Target, a HAD-IA family hydrolase from Actinomycetota: MPLVLPCAAVLFDNDGVLVDSKAAGNIAWTRWSHARGLDPAAVLTGVHGRRSRETVALFLAADLVDEATAEIDLLELGQSGTTIAVPGAAVLMGAIPDVARALVTSASRDLAVTRLRAAGVPVPATVVAAEHVSAGKPDPEPYLLAAQRLGVDPSACVVLEDSDNGILSARAAGVGAVLGVSASAVGLGCDAVVRDLSGVRWTGAGLELEPELERSPEPVRTT

Starting binder, a minibinder of 89 residues: HDDVDENEDEINRDILRILLRRVERMLKSSDEDEESRIILRKLRRLIKKLLRNGASPESIKRIIELIIMVFEGDNDEAFAAIEEFAAAA

Computed backbone of the complex, before any changes:
């Protein structure tokens, strides 16, 4: 049975939602880790849903963070040309007018836009990237800023996410619904989870989808 | 001529323009010593040449490696690698 999520705007995470950048990111972070004598497995555990600066700060002293972040950003950029789209991402993004869509990413603007272009996904006019916020996901700031820039109430937005930090960020922002993308989002409190975006359609007033992996029952309100 | 080939060429140019802006920002910084500034000016010239003549993903990878050598203070390695790259380009 198709599910309809009414919304005035759609706020998209990038990596794992619109683009598949995991293999490229793993190469870049593994090289970065080896150059610094760090265990790549430990570093990669901390990457998903975080800004590069925040991941670097988990492993290095404060006075090393700026340079080390600049280095991983370059390494990720160098790997970005082979990024591919999540199925359906280009069609869905292209169907939503610019006033009703935004990108909200833990990556830098340059890396996120390069990944979208390499994947053939339209770049929305509104992009909230790592450098635009004081606090990244799971803080609500990135999604609050995106809603503000579109001129819509967060409760009228639907967020597409695949990460625990991103889902927590969206919930803390008070968005109207969270649509999880891929198996990574299962069990993390999304309203529904889809496998990819190939069955997700913009209706002009919301999203229509089949909740292939998960559908949360409607919450019971208590007063 | 192919849509895929045209998109790859545009992505390579976009990456080179990002790298050029990074090098120019580093040149404006007071944190870089004179040896590093000489290397960065050579890198700027090489990136501009690649933007005019076209570049490959391999050329982009080499430019990134050179910038990282500057970050790490490996100036002797960076000088040698730039001269080798400039002679080939």
């Amino acid at each position: 049975m198709p599910l309809v999520l009414p919304c005035a705007a759609v706020l998209f995470d990038n990596d794992g939602v619109l683009v598949d950048s995991k293999a490229a990111g793993n190469i870049a972070w593994t090289r970065w880790s080896h150059a610094r004598g760090l265990d790549p497995a430990a570093v990669l555990t901390g990457v998903h849903g975080r800004r590069s600066r925040e991941t670097v700060a988990l492993f290095l002293a404060a006075d090393l963070v700026d340079e080390a972040t600049a280095e991983i950003d370059l390494l990720e950029l160098g790997q970005s040309g082979t990024t591919i789209a999540v199925p359906g991402a280009a069609v869905l993004m292209g169907a939503i007018p610019d006033v009703a869509r935004a990108l909200v990413t833990s990556a830098s603007r340059d890396l996120a836009v390069t990944r979208l272009r390499a994947a053939g996904v339209p770049v929305p006019a509104t992009v909230v990237a790592a450098e635009h916020v004081s606090a990244g996901k799971p803080d609500p700031e990135p999604y609050l800023l995106a809603a503000q820039r579109l001129g819509v109430d967060p409760s009228a937005c639907v967020v597409l996410e695949d990460s625990d930090n991103g889902i927590l960020s969206a919930r803390a922002a008070g968005v109207g619904a969270v649509l999880g993308v891929s198996a990574s989002a299962v069990g993390l409190g999304c309203d529904a989870v889809v496998r990819d975006l190939s069955g997700v359609r913009w209706t002009g007033a919301g999203l229509e989808l089949e909740p292939e992996l998960e559908r949360s029952p409607e919450p019971v309100r208590t007063t | 001529h192919d849509d895929v080939d045209e998109n790859e060429d545009e992505i390579n140019r976009d990456i080179l323009r990002i790298l050029l802006r990074r090098v120019e920002r580093m040149l404006k910084s007071s944190d870089e010593d004179e040896e590093s500034r000489i290397i960065l000016r050579k890198l700027r010239r090489l990136i501009k040449k690649l933007l005019r003549n076209g570049a490959s993903p391999e050329s982009i990878k080499r430019i990134i490696e050179l910038i990282i050598m500057v970050f790490e203070g490996d100036n002797d390695e960076a000088f040698a690698a730039i001269e080798e790259f400039a002679a080939a380009a």

The site is a largely helical surface of the target, where the leucines L74, L75 and L77 lie among charged residues such as R31, E67, E71, D110 and R117. The binder meets it with two helices. On helix 1, I11, I15, I18, L19 and R22 rest against target L74, L77, D110, T114, R117 and A118, while D14 and R21 form salt bridges with target R117 and D110. On helix 3, I64, I67, I68, F71 and E72 cover the target's surface from E67 to L75, and E65 pairs with target R31.

All structures here are models, and every effect on binding is computed from them rather than measured. Each step makes one mutation in the working design, the best binder predicted up to that point.

## Step 1: E72K

With E72K, on helix 3, the design is expected to be a much stronger binder. The original glutamate lies against target E71, placing two negative charges together, whereas lysine forms a salt bridge with that residue. Trading repulsion for attraction probably explains the gain, which comes even though binder F71 loses touch with target E67. E72K enters the working design.

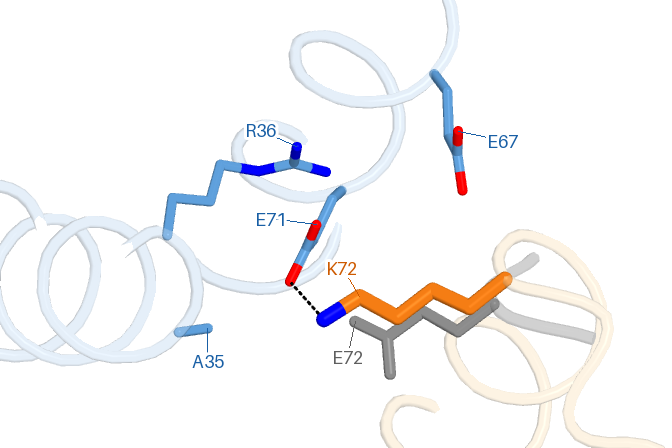
E72K near target R36, E67 and E71, with the old side chain in gray, the new one in orange and the target's residues in blue. Here and below, any dashes link polar atoms that lie close in one sampled model; the text counts only contacts that most of the models share.

## Step 2: I18Y

The helix 1 mutation I18Y is predicted to be highly damaging. Isoleucine sits against target L77 and D110, but the tyrosine variant cannot be placed reliably on the target, so its contacts are unknown. A long aromatic side chain may be too much for a space that suits a compact aliphatic one. The working design keeps I18.

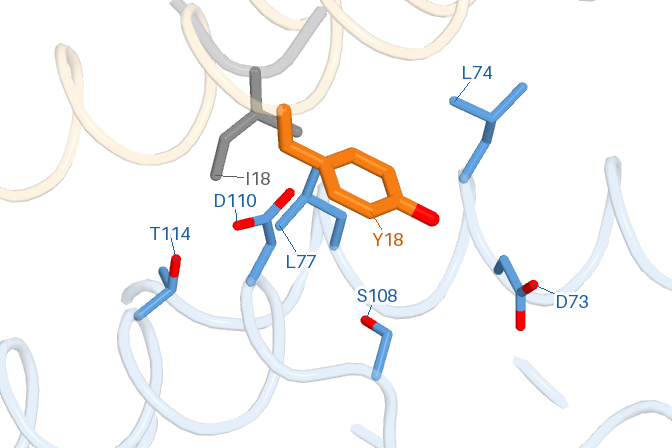
I18Y with target L74, L77, D110 and T114 among the surrounding residues.

## Step 3: D14I

Replacing binder D14 with isoleucine, D14I, is predicted to be deleterious. The aspartate on helix 1 forms a salt bridge with target R117. Isoleucine still touches the arginine but cannot balance its charge, which suggests that the ion pair is worth more here than nonpolar contact. D14 stays.

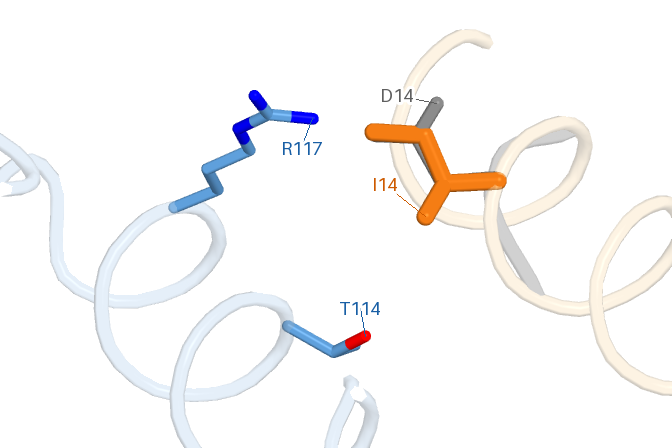
D14I beside target T114 and R117.

## Step 4: K61N

K61N is predicted to be beneficial. The lysine on helix 3 holds a positive charge close to target R31, while the shorter, neutral asparagine only grazes target G78 and Q79. Since the new contacts are so light, the benefit probably comes from relieving repulsion. A mutation can thus be useful for what it removes. K61N joins E72K in the working design.

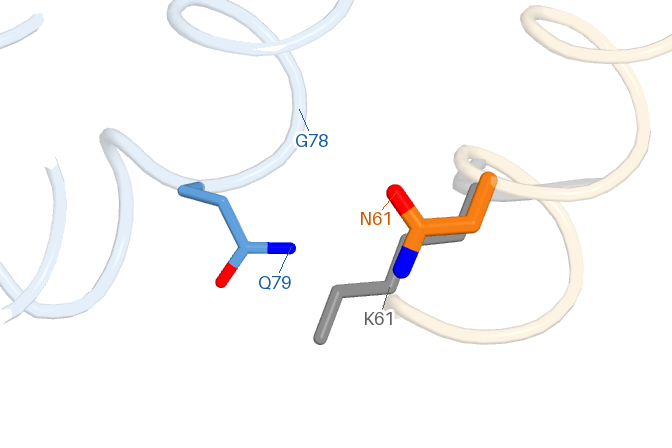
K61N beside target G78 and Q79.

## Step 5: N7Q

The conservative mutation N7Q is predicted to be neutral. Binder N7, on helix 1, only brushes target R117 and A118, and glutamine makes no consistent contact with the target. Losing so marginal an interaction appears to cost nothing, and the working design retains N7.

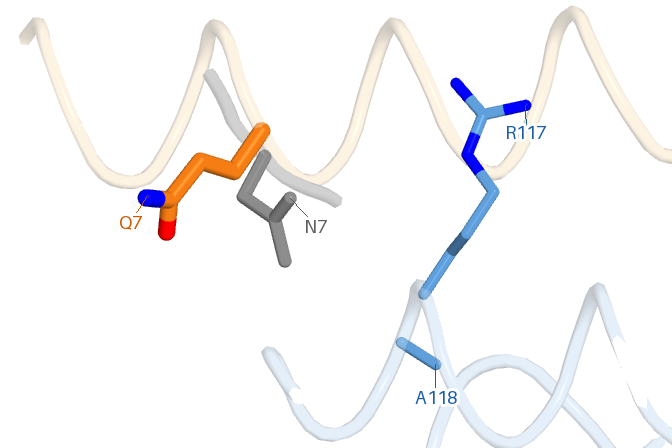
N7Q near target R117 and A118.

## Step 6: K72L

A design carrying K72L is expected to be a weaker binder. Leucine gives up the lysine's salt bridge with target E71 and makes only a glancing contact with target E67. Taken with step 1, this suggests that a positive charge beside these glutamates contributes something beyond the mere absence of a negative one. K72 is kept.

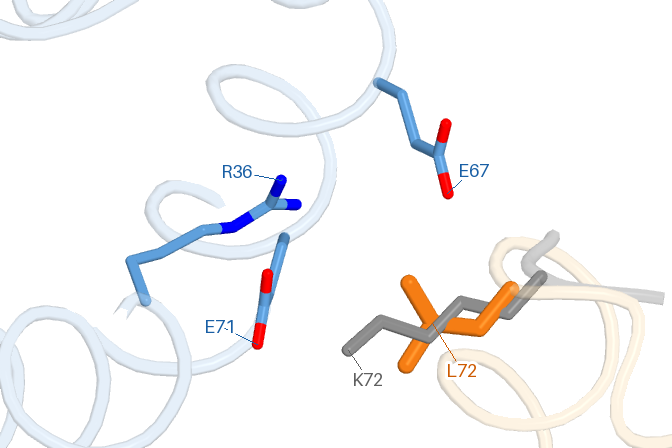
K72L near target R36, E67 and E71.

## Step 7: D33S

D33S is predicted to be harmless, though it brings no gain. The position lies in a binder loop, where neither aspartate nor serine makes lasting contact with the target. Removing a charge away from the interface would be expected to matter little for binding. The working design is unchanged.

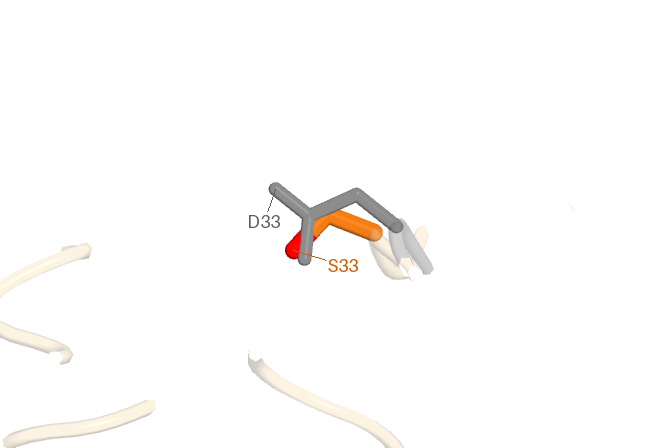
D33S, with no target residue close enough to be drawn.

## Step 8: I15L

Exchanging one isomer for another in I15L is predicted to be harmful. Both side chains contact target L77 and T114 from helix 1, but in the variant, binder L19 no longer reaches target L77. Leucine branches one carbon farther from the backbone than isoleucine, and that difference may disturb the local fit. Equal size and similar hydrophobicity do not make two residues interchangeable. I15 remains.

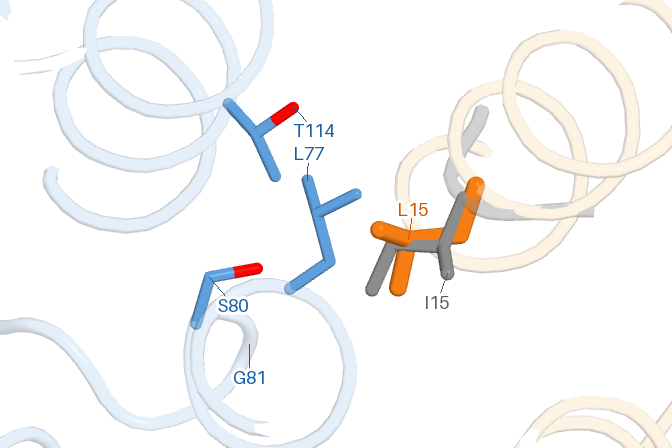
I15L among target L77, S80, G81 and T114.

## Step 9: I68N

I68N is expected to make the design a far weaker binder. The isoleucine on helix 3 lies against target E71 and L75, and with asparagine the modelling finds no dependable binding arrangement. A plausible reason is that a polar amide covers leucine poorly and gives up hydrogen bonds to water when buried. The working design keeps I68.

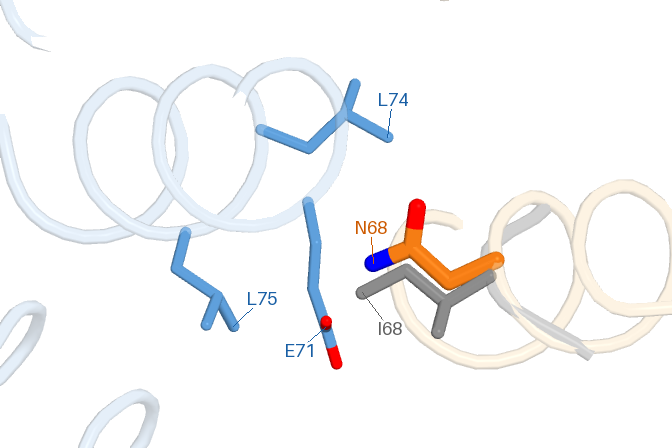
I68N near target E71, L74 and L75, with the variant laid onto the earlier design's pose.

## Step 10: F71I

The mutation F71I, on helix 3, is predicted to be advantageous. In the working design, the phenylalanine contacts target A70 and L74. The smaller isoleucine rests on target E67 instead, and binder I68 gains a contact with target L74. Removing the ring may let the helix settle more closely, so a bigger hydrophobic residue is not necessarily a better one. F71I is carried forward with E72K and K61N.

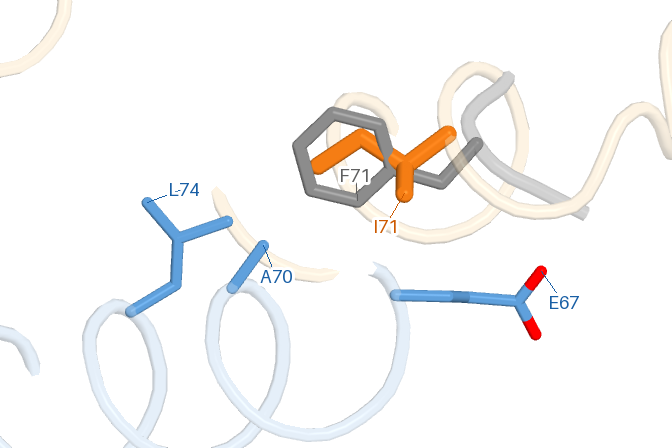
F71I beside target E67, A70 and L74.

## Step 11: R22F

R22F is predicted to be tolerated, with no real change in binding. The arginine on helix 1 lies against target L74, and phenylalanine does the same, although binder I68 loses its contact with that leucine. The arginine has no salt bridge with the target to lose, so swapping its charge for a ring may matter little. R22 is retained.

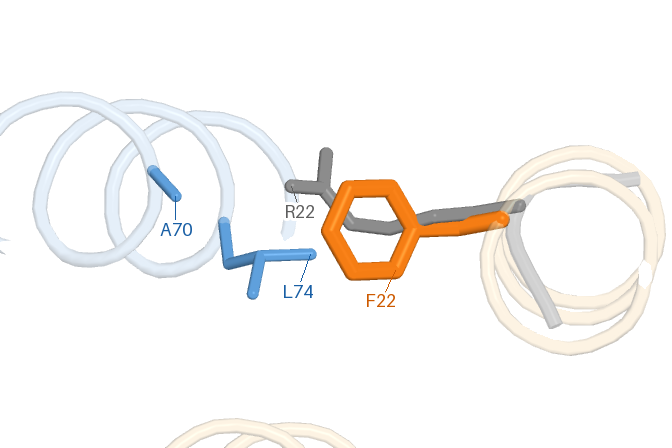
R22F beside target A70 and L74.

## Step 12: R22I

At the same position, R22I is predicted to be neutral. Isoleucine is shorter than arginine and only skims target L74. With charged, aromatic and aliphatic side chains all faring alike, binder position 22 seems to contribute little that depends on its chemistry. The working design again keeps R22.

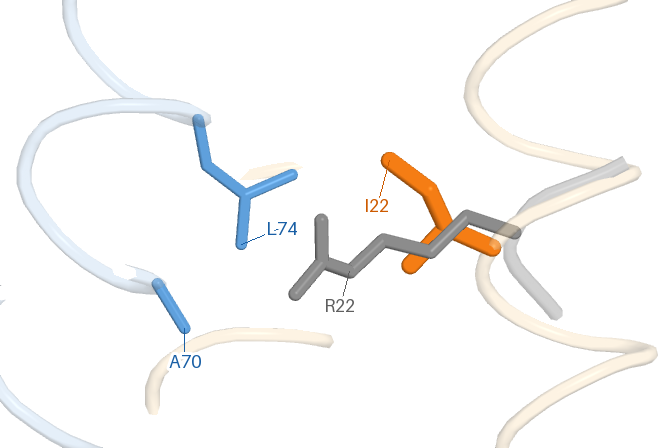
R22I beside target A70 and L74.

## Step 13: I68H

I68H is predicted to be severely deleterious. Binder I68 now contacts target E71, L74 and L75, whereas the histidine variant yields no trustworthy model of the complex. Histidine and asparagine differ in size and shape, but both bring polar atoms to a position facing leucines. Their shared outcome points to a need for a nonpolar side chain, and I68 stays.

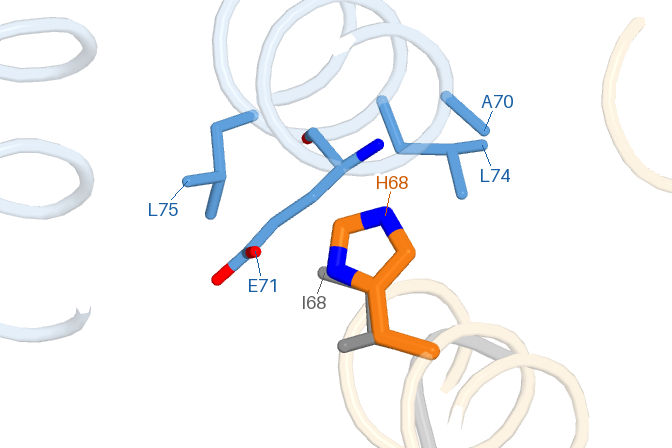
I68H near target A70, E71, L74 and L75, with the variant laid onto the earlier design's pose.

## Step 14: I60V

Trimming a helix 3 side chain with I60V is predicted to be harmless. Isoleucine just reaches target G78, and valine has no persistent target contact. Binder L19 also loses its contact with target L77, as it does in step 8, so that loss alone is unlikely to explain the predicted cost of I15L. With nothing gained, I60 is kept.

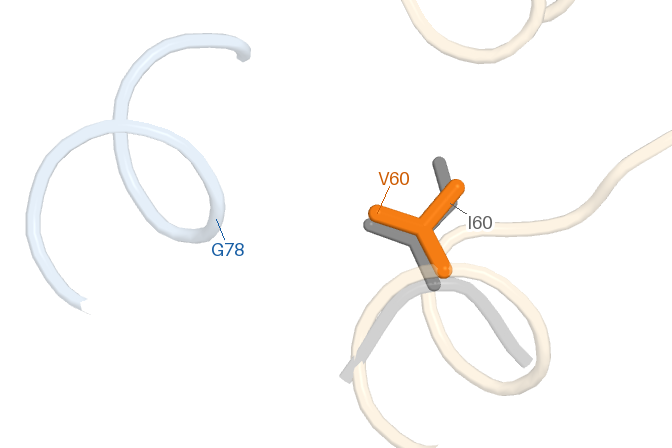
I60V near target G78.

## Step 15: I18Y

Tried again with K61N and F71I now present, I18Y is still expected to give a much weaker binder. This time the variant can be placed on the target, and tyrosine touches target L77 and D110 just as isoleucine does. The contacts therefore do not explain the result, although crowding by the larger ring remains a possibility. I18 stays in the working design.

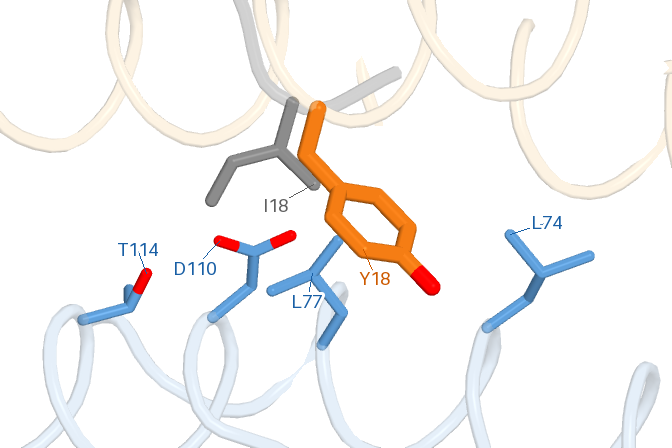
I18Y among target L74, L77, D110 and T114.

## What the target wants from a binder

The best design overall carries K61N, F71I and E72K: HDDVDENEDEINRDILRILLRRVERMLKSSDEDEESRIILRKLRRLIKKLLRNGASPESINRIIELIIMVIKGDNDEAFAAIEEFAAAA

It is expected to be a much stronger binder than the starting design, and its interface is modelled with confidence. In this model, binder K72 lies against target E67 and near the like charge of target R36, without the earlier salt bridge to target E71. Its exact partner is thus less certain than its predicted benefit.

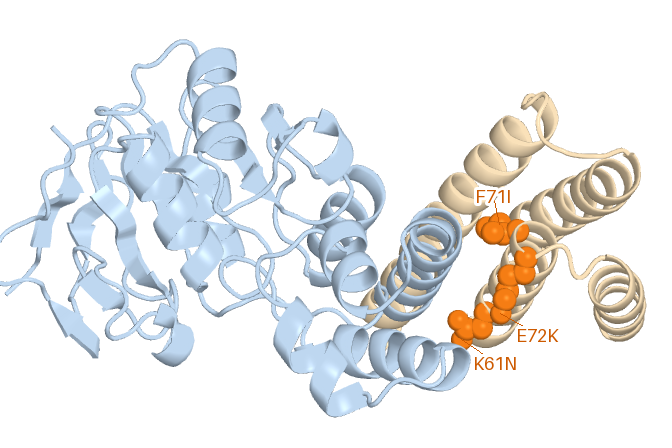
The whole final complex, with the target in pale blue, the binder in pale orange and the side chains that differ from the start as orange spheres.

The predictions favor compact aliphatic side chains over the target's leucines. Binder I15 and I18 cover target L77, and binder I68 covers target L74 and L75, with isoleucine preferred to every alternative tried at these positions. Isoleucine is also favored over phenylalanine at binder position 71. Binder I11, L19, I64 and I67 complete the modelled nonpolar face, though they remain untested by mutation.

Around that face, the predictions favor charges matched to the target: aspartate at binder position 14 for target R117, lysine at 72 near target E67 and E71, and neutral asparagine at 61 in place of a lysine near target R31. The modelled salt bridges from binder R21 to target D110 and from binder E65 to target R31 are present in both the starting and final designs but are likewise untested. Binder positions 7, 22, 33 and 60 accept the substitutions tried.

The choices predicted to be most costly in the binder are tyrosine at 18, a polar residue at 68 and a negative charge at 72. The predictions also argue against leucine at 15 or 72, a positive charge at 61, and trading the salt bridge at 14 for nonpolar contact.